Redesigning a minibinder for a LysR family regulator

The starting design is a 65-residue minibinder that rests its first two helices, and the loop between them, against a LysR family transcriptional regulator from Lactobacillaceae. Nothing here is measured experimentally: structures and binding effects alike are computational predictions.

Target sequence: MEFRQLVYFRTILQAGSFTKAAKQLHMAQPPLSRQISQLEAELDVQLLNRRSTGVTPTDAGTLLFNYAEQLIVLRDQADHQVRFLGTAVSGKLRVGLISSAAGVLPSGLSSMTTHYPDIQLLITEGHTYQLVDQLSKRQLDAAIVRTPFSATGMQEKPLRAERMTAVVPKKYEHDLPAHLSIKDLADLPLIVYRRFRSIFAQTFYQAQINPFIASYCDDARTAVQLANARLGVALVPESVGLAYLGIGMTVHPINYAGWRTQVKLIWPKSQAESPLLKLFVSQFYD

Starting binder: MKKFDFDELSDPDKKFAKVLVRETKEGRASGKYKSESSNPFYLFLARFLKNQGTDSVSTAKKLLR

A model of the two together, with the target as the first chain:
């Protein structure tokens, strides 16, 4: 008994005729009929009743049909699973990172690259607005960025919420509390992360202070380095202040919820079903 | 072929394996895939287990129970 004969037999009974089955199988009807006659001869039993109105199974045919269904399903499962195990996991994944993103990367990423060495992670470091723009232009597959940002058409996973801090050179530190109020900033020369300019200015107006802005910069890491150079007091997220803190500097959290930010993983909704992107994103859900 | 021992995995590999198992089970429960083999996380799990030098099919069945 050949496996193709079982496929032919099942197809004939599903179609209800030899002519319809032959069409579905892309073959002529005489060789199809011959294969069934050979199967019947080998098993020494009639499997089909052939009538002018169509084809029906005998009792033996009904039994064989049930087994043929099970065998064909099992073959298809085996073929599918074997092909899956033979396929190498490979591809390129383009990921944008802000300067503090390393602290939010899950340990599962090292296992991903270790066990799937044909995956290539292509890293672009940048600031939030640049990375969001690159995502919208399909130059990145995913990015880790910091609020605020506009993410039309993106899915998001919050990774870390953090408070704002002041990175303070010792010469400005005298009599500052360990945790600062907004009013404690009044007499400090500030280094301001430019995209927070409007938020900070509104807060200063409401608190009736007008601190001197010594510098604006576009990267929170650069703001800490300017403070390390004693140019002023940097206002940066806590993780950045702690990660890049220089000698003779202190970090003071700022007690104001209105300046809290979130680090988020973002990716386009249109690519949500990409297997490699799903693998990457899944590592951020413990 | 050696017998799979989850507890001998490094801590990163334990977390990674748990994520693969979780995502495979969630895909199964969703009804989204016609078979296990059309679920990309089953593929990822099976390849991970093969790279451990184990019988990936039988080990996956045990982990996915």
């Amino acid at each position: 008994m050949e496996f193709r004969q079982l496929v032919y037999f099942r197809t004939i009974l599903q179609a209800g005729s030899f002519t319809k089955a032959a069409k579905q199988l892309h073959m002529a009807q005489p060789p199809l009929s011959r294969q069934i006659s050979q199967l019947e001869a080998e098993l020494d039993v009639q499997l089909l009743n052939r009538r002018s109105t169509g084809v029906t199974p005998t009792d033996a045919g009904t039994l064989l049909f049930n087994y043929a269904e099970q065998l064909i399903v099992l073959r298809d499962q085996a073929d599918h699973q074997v092909r899956f195990l033979g396929t190498a996991v490979s591809g390129k994944l383009r990921v944008g990172l802000i300067s503090s993103a390393a602290g939010v990367l899950p340990s599962g990423l090292s296992s991903m690259t270790t066990h799937y060495p044909d995956i290539q992670l292509l890293i672009t470091e940048g600031h939030t607005y640049q990375l969001v723009d690159q995502l919208s232009k399909r130059q990145l597959d995913a990015a880790i960025v910091r609020t605020p940002f506009s993410a039309t058409g993106m899915q998001e996973k919050p990774l870390r919420a953090e408070r704002m801090t002041a990175v303070v050179p010792k010469k400005y530190e005298h009599d500052l509390p360990a945790h600062l109020s907004i009013k404690d900033l009044a007499d400090l020369p500030l280094i301001v992360y430019r995209r927070f300019r409007s938020i900070f200015a509104q807060t200063f107006y409401q608190a009736q202070i007008n601190p001197f802005i010594a510098s604006y910069c576009d990267d929170a890491r650069t703001a800490v380095q300017l403070a390390n150079a004693r140019l002023g007091v940097a206002l940066v997220p806590e993780s950045v202040g702690l990660a890049y803190l220089g000698i003779g500097m202190t970090v003071h959290p700022i007690n104001y919820a209105g300046w809290r930010t979130q680090v988020k993983l973002i990716w386009p909704k249109s690519q949500a079903e990409s297997p490699l992107l799903k693998l990457f994103v899944s590592q951020f859900y413990d | 072929m050696k017998k799979f021992d989850f507890d001998e995995l490094s801590d990163p590999d334990k977390k990674f394996a748990k994520v693969l198992v979780r995502e495979t089970k969630e895909g199964r429960a969703s009804g989204k895939y016609k078979s296990e083999s059309s679920n990309p996380f089953y593929l990822f799990l099976a390849r991970f287990l093969k790279n451990q030098g184990t019988d990936s099919v039988s080990t996956a069945k045990k982990l996915l129970r």

In helix 1, Phe16 lies among target Met112, Tyr116 and Leu279. In helix 2, Phe44 reaches target Val89, Tyr116, Pro275 and Leu279, and Phe48 meets target His115. Residues belong to the binder unless marked as the target's. Each mutant is built from, and compared with, the best design so far, called the parent sequence.

What does Phe16→Leu/Phe41→Tyr do? Phe16 spans a broad patch from target Gly108 to Gln283, while Phe41, in helix 2, touches target Lys278, Leu279 and Ser282.

Result: Predicted affinity is about the same, and the parent sequence stays. The binder shifts, with Leu16 touching only target Ser111 and Tyr41 meeting target Pro275 and Lys278. Lys15 gains a hydrogen bond to the backbone of target Gln283, which may offset the lost packing.

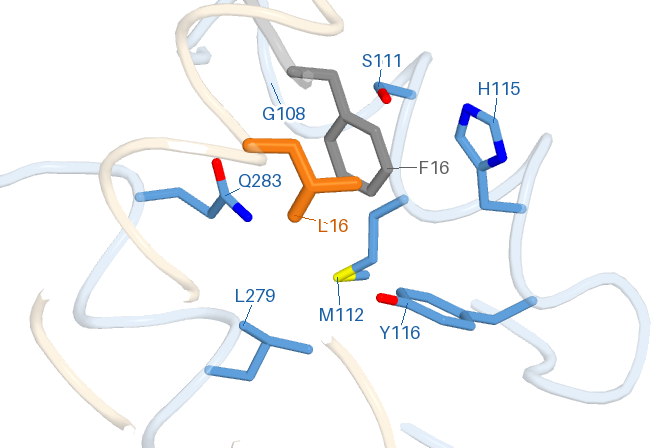
Phe16→Leu near target Ser111, Met112 and Tyr116, with the old side chain gray, the new one orange and target residues blue. Each close-up shows one of several predicted models, with close polar atoms joined by dashes; the text counts only contacts that most of the models share.

How does Phe16→Leu/Glu23→Leu/Phe44→Met/Val57→Glu fare? Both phenylalanines contact target Tyr116 and Leu279. Glu23, in helix 1, rests against target Ser282, and Val57, in helix 3, grazes target Leu85.

Result: This mutant is predicted to bind more tightly and becomes the parent sequence. In a shifted pose, Leu23 reaches target Lys278, Leu279 and Ser282, and Leu16 meets target Ser111 and Met112. Met44 keeps most of the old ring's partners and adds target Phe84, while Glu57 makes no lasting contact. Leu23 plausibly suits target Leu279 better than a charged side chain does, though no substitution is tested alone.

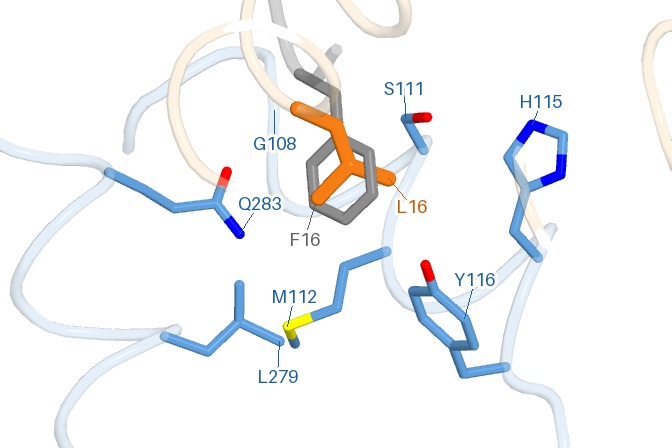
Phe16→Leu beside target Ser111, Met112, Tyr116 and Leu279.

What follows from Pro12→Ala/Leu16→Val/Leu20→Ala/Pro40→Glu? In helix 1, Pro12 touches target Ser107, Leu16 touches target Ser111 and Met112, and Leu20 brushes target Tyr116 and Leu279. Pro40, in helix 2, meets target Phe84 and Pro275.

Result: Predicted affinity decreases sharply, and the binder can no longer be placed reliably. Shortening the leucines while putting a charge beside nonpolar target residues may undermine the packing of both helices.

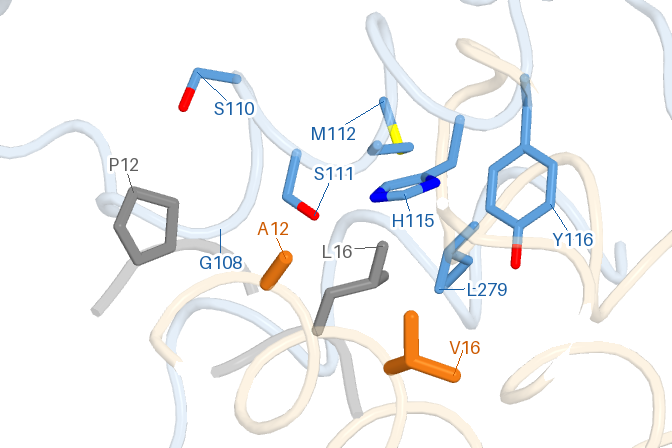
Leu16→Val and Pro12→Ala, overlaid on the parent's pose, near target Ser111 and Met112.

What about Asp11→Asn/Phe41→Tyr/Arg47→Thr/Asn51→Pro? Asp11 skims target Ser107. Along helix 2, Phe41 contacts target Pro275 and Lys278, Arg47 lies against target Tyr116, and Asn51 hydrogen-bonds to target His115.

Result: The combination is predicted to be strongly deleterious, and no dependable pose emerges. Proline lacks the backbone hydrogen that a helix uses, so Pro51 may distort helix 2, and threonine may be too short to replace Arg47.

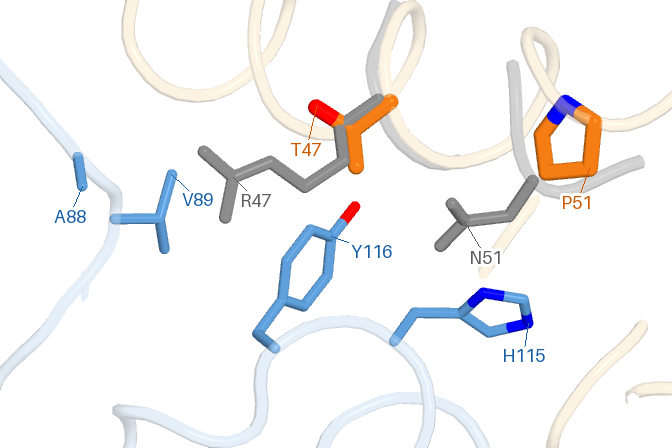
Arg47→Thr and Asn51→Pro, superimposed on the parent's pose, with target His115 and Tyr116.

Which way does Leu16→Phe/Val19→Ile/Leu23→Glu/Glu57→Ser move the prediction? Leu16 touches target Ser111 and Met112, Val19 touches target Ser282 and Gln283, and Leu23 covers target Lys278, Leu279 and Ser282. Glu57 has no regular partner.

Result: The modelled interaction gets much weaker. Phe16 reaches more of the target, Ile19 keeps the same neighbours, and Glu23 and Glu26 form salt bridges with target Lys278. However, Lys15 loses its packing against target Gly108 and Gln283 and its bond to the backbone of target Tyr285. Salt bridges may be poor compensation for this and for the lost contact between position 23 and target Leu279.

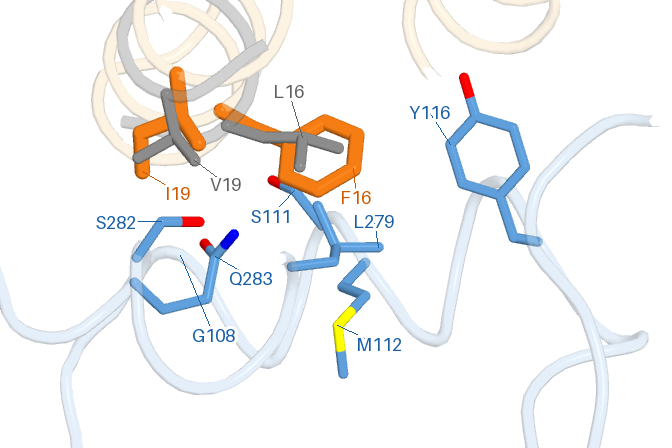
Leu16→Phe and Val19→Ile among target Met112, Tyr116, Ser282 and Gln283.

What happens with Ser38→Asp/Pro40→Ala/Phe48→Lys/Asn51→Tyr? Ser38, in the loop, grazes target Leu85, and Pro40 meets target Phe84 and Pro275. Phe48 and Asn51 both engage target His115.

Result: Predicted affinity is far lower, and the binder's position is uncertain. Replacing both of these partners of target His115 may be costly, particularly as one is an aromatic ring exchanged for a charge.

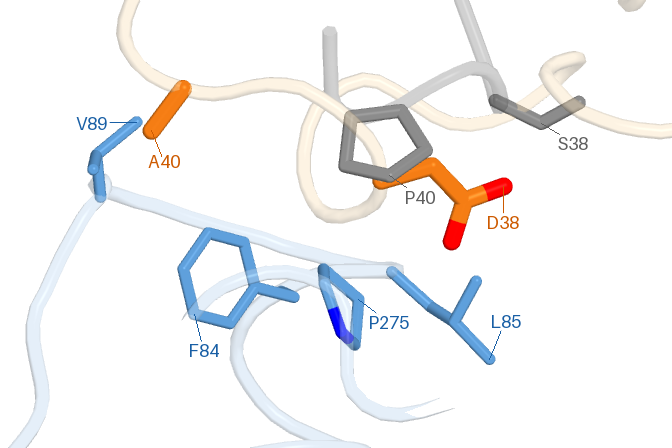
Pro40→Ala and Ser38→Asp, laid over the parent's pose, near target Phe84, Leu85 and Pro275.

How does Asp13→Thr/Leu16→Phe/Arg22→Ile/Lys32→Met compare? Asp13 hydrogen-bonds to target Ser111 and His115, and Arg22 to the backbone of target Ser282 and Asp286. Leu16 contacts target Ser111 and Met112, and Lys32, in the loop, pairs with target Glu273.

Result: This mutant is predicted to bind much more weakly, without a trustworthy pose. Isoleucine and methionine cannot reproduce the polar bonds of Arg22 and Lys32, which is one likely contribution.

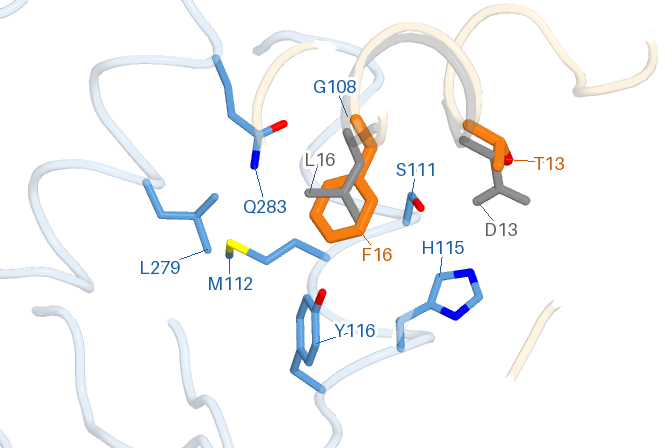
Leu16→Phe and Asp13→Thr, overlaid on the parent's pose, beside target Ser111, Met112 and His115.

What is the effect of Leu23→Phe/Leu43→Trp/Asn51→Glu/Gln52→Ser? Leu23 sits against target Lys278, Leu279 and Ser282, and Asn51 bonds to target His115. Leu43 and Gln52 only brush target Phe84 and His115, respectively.

Result: Predicted affinity decreases greatly, leaving the pose unresolved. The larger rings may crowd the interface, although the loss of Asn51 could also matter.

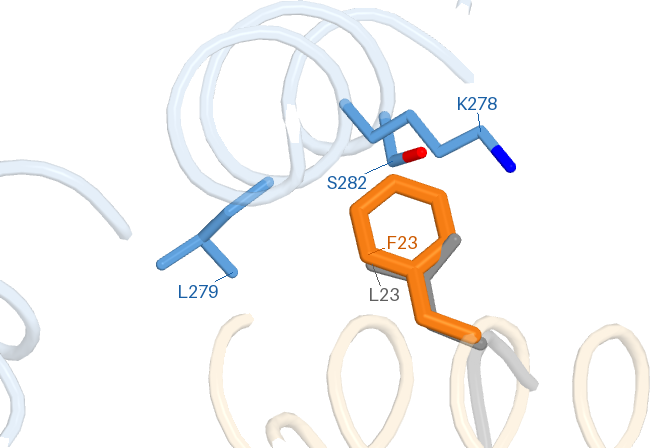
Leu23→Phe, superimposed on the parent's pose, with target Lys278, Leu279 and Ser282.

Where does Phe41→Tyr/Leu43→Lys lead? Phe41 lies against target Pro275 and Lys278, while Leu43 makes only glancing contact with target Phe84.

Result: The pair is predicted to be beneficial and is carried forward into the parent sequence. Tyr41 keeps the same partners, and Lys43 hydrogen-bonds to the backbone of target Leu85 and Gly86, although Met44 loses target Leu279. Lysine's long reach and amino group suit exposed backbone carbonyls, so these bonds may explain the gain, but a contribution from Tyr41 cannot be excluded.

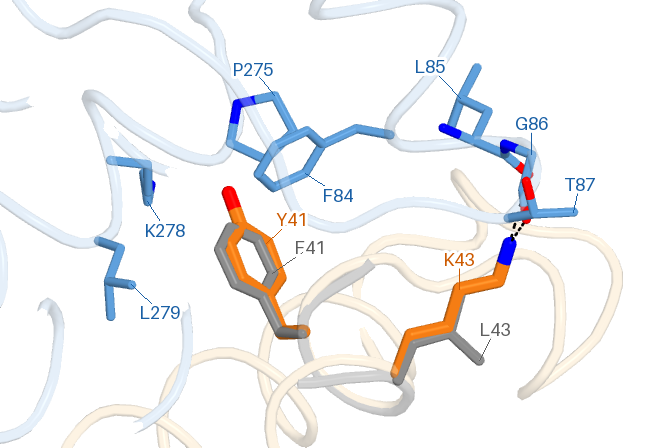
Phe41→Tyr and Leu43→Lys with target Leu85, Gly86, Pro275 and Lys278.

What comes of Tyr33→Phe/Met44→Val/Arg47→Ser/Gln52→Tyr? Met44 contacts target Phe84, Val89 and Tyr116, and Arg47 also leans on that tyrosine. Gln52 skims target His115, and Tyr33, in the loop, has no consistent contact.

Result: The modelled interaction gets far weaker, with no reliable placement. Valine and serine are probably too short to cover target Tyr116 as the long side chains do.

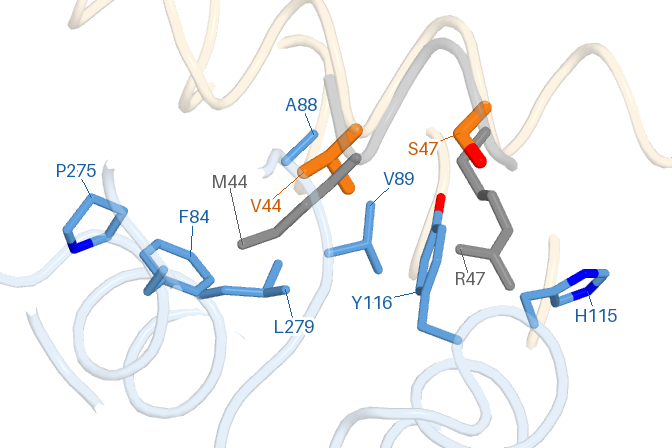
Met44→Val and Arg47→Ser near target Phe84, Val89 and Tyr116.

How does the interface respond to Glu26→Asp/Tyr41→Gln/Arg47→Tyr/Phe48→Met? Glu26 grazes target Lys278, Tyr41 meets target Pro275 and Lys278, Arg47 touches target Tyr116, and Phe48 touches target His115.

Result: Predicted affinity is much lower, and the pose is in doubt. Losing the rings at positions 41 and 48 may remove flat packing surfaces that a new ring at 47 cannot replace.

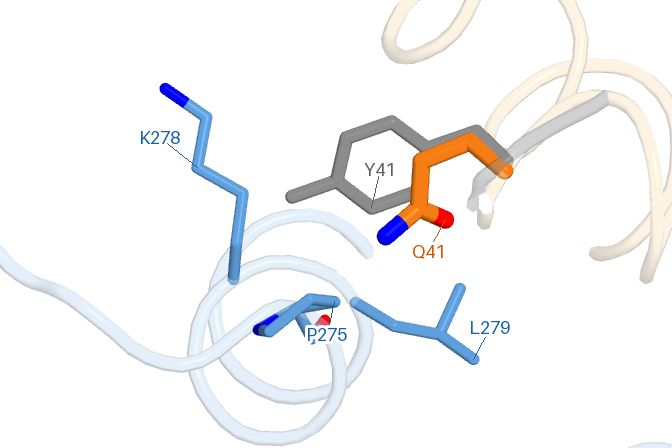
Tyr41→Gln, laid over the parent's pose, beside target Pro275, Lys278 and Leu279.

What does Pro12→Ala/Leu20→Phe change? Pro12 rests against target Ser107, and Leu20 only just reaches target Tyr116 and Leu279.

Result: The mutant is predicted to bind more weakly. Ala12 keeps its neighbour, Phe20 contacts target Tyr116 and Leu279 more fully, and Glu26 pairs with target Lys278. Meanwhile, Pro40 loses target Pro275 and Asn51 loses its hydrogen bond to target His115. These mixed changes do not clearly explain the decline.

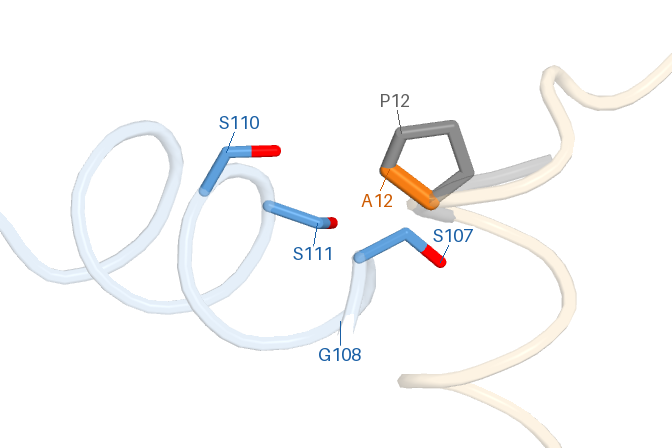
Pro12→Ala near target Ser107, Gly108, Ser110 and Ser111.

What about Ala17→Val/Ser37→Gln/Thr54→Val/Arg65→Lys? Ala17 is in helix 1 and the others are in loops. None holds a persistent contact with the target.

Result: Predicted affinity increases, making this the parent sequence. The new side chains also lack steady target contacts. Elsewhere, Leu16 gains target Tyr116, Glu26 pairs with target Lys278, and Tyr41 trades target Lys278 for Val89, while Pro40 and Lys43 each give up a contact. A subtle adjustment of the binder's fold is possible, but the contacts do not establish the cause.

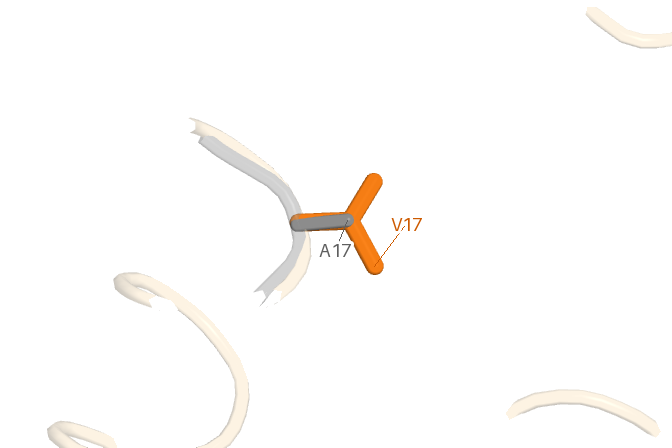
Ala17→Val, with no target residue close enough to be drawn.

How does Pro12→Leu/Lys15→Asp/Val19→Leu/Glu26→Asn fare? Pro12 touches target Ser107, and Lys15 bonds to the backbone of target Gln283 and Tyr285. Val19 meets target Ser282 and Gln283, and Glu26 forms a salt bridge with target Lys278.

Result: These substitutions together are predicted to be severely deleterious, and no clear pose remains. Aspartate cannot donate lysine's hydrogen bonds and asparagine cannot form a salt bridge, so helix 1 may lose anchors at both ends.

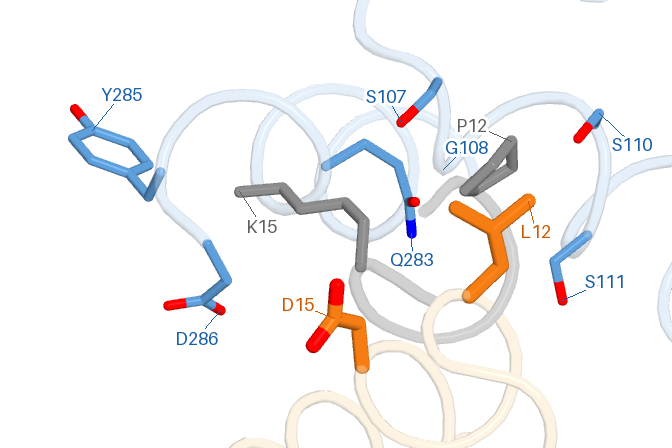
Lys15→Asp and Pro12→Leu with target Ser107, Gly108, Gln283 and Tyr285.

The best design overall carries Phe16→Leu/Ala17→Val/Glu23→Leu/Ser37→Gln/Phe41→Tyr/Leu43→Lys/Phe44→Met/Thr54→Val/Val57→Glu/Arg65→Lys. It is predicted to bind far more tightly than the starting design, with a confidently modelled interface.

Final binder: MKKFDFDELSDPDKKLVKVLVRLTKEGRASGKYKSEQSNPYYKMLARFLKNQGVDSESTAKKLLK

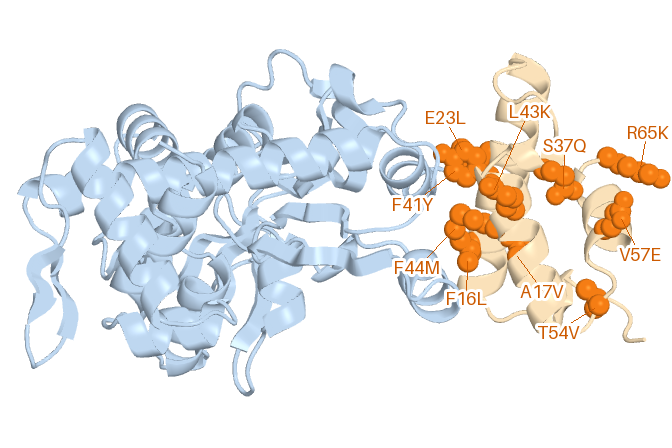
The whole final complex, with the target pale blue, the binder pale orange and side chains that differ from the start as orange spheres.

Against this target, the predictions favor a nonpolar centre. Leu16, Val19 and Leu23 supply medium-sized aliphatic side chains around target Met112, Leu279 and Ser282. Helix 2 supplies Pro40 and an aromatic ring at 41 near target Val89, long side chains at 44 and 47 over target Tyr116, and a ring at 48 against target His115.

Around that centre they favor polar anchors: Asp13 for target Ser111 and His115, Lys15 and Arg22 for the target backbone, probably lysine at 43, and Glu26 and Lys32 opposite target Lys278 and Glu273. They disfavor shortening or charging the central side chains, adding rings at 20 or 23, stripping the anchors and placing proline late in helix 2. Because the substitutions come in groups, each single-position preference remains an inference.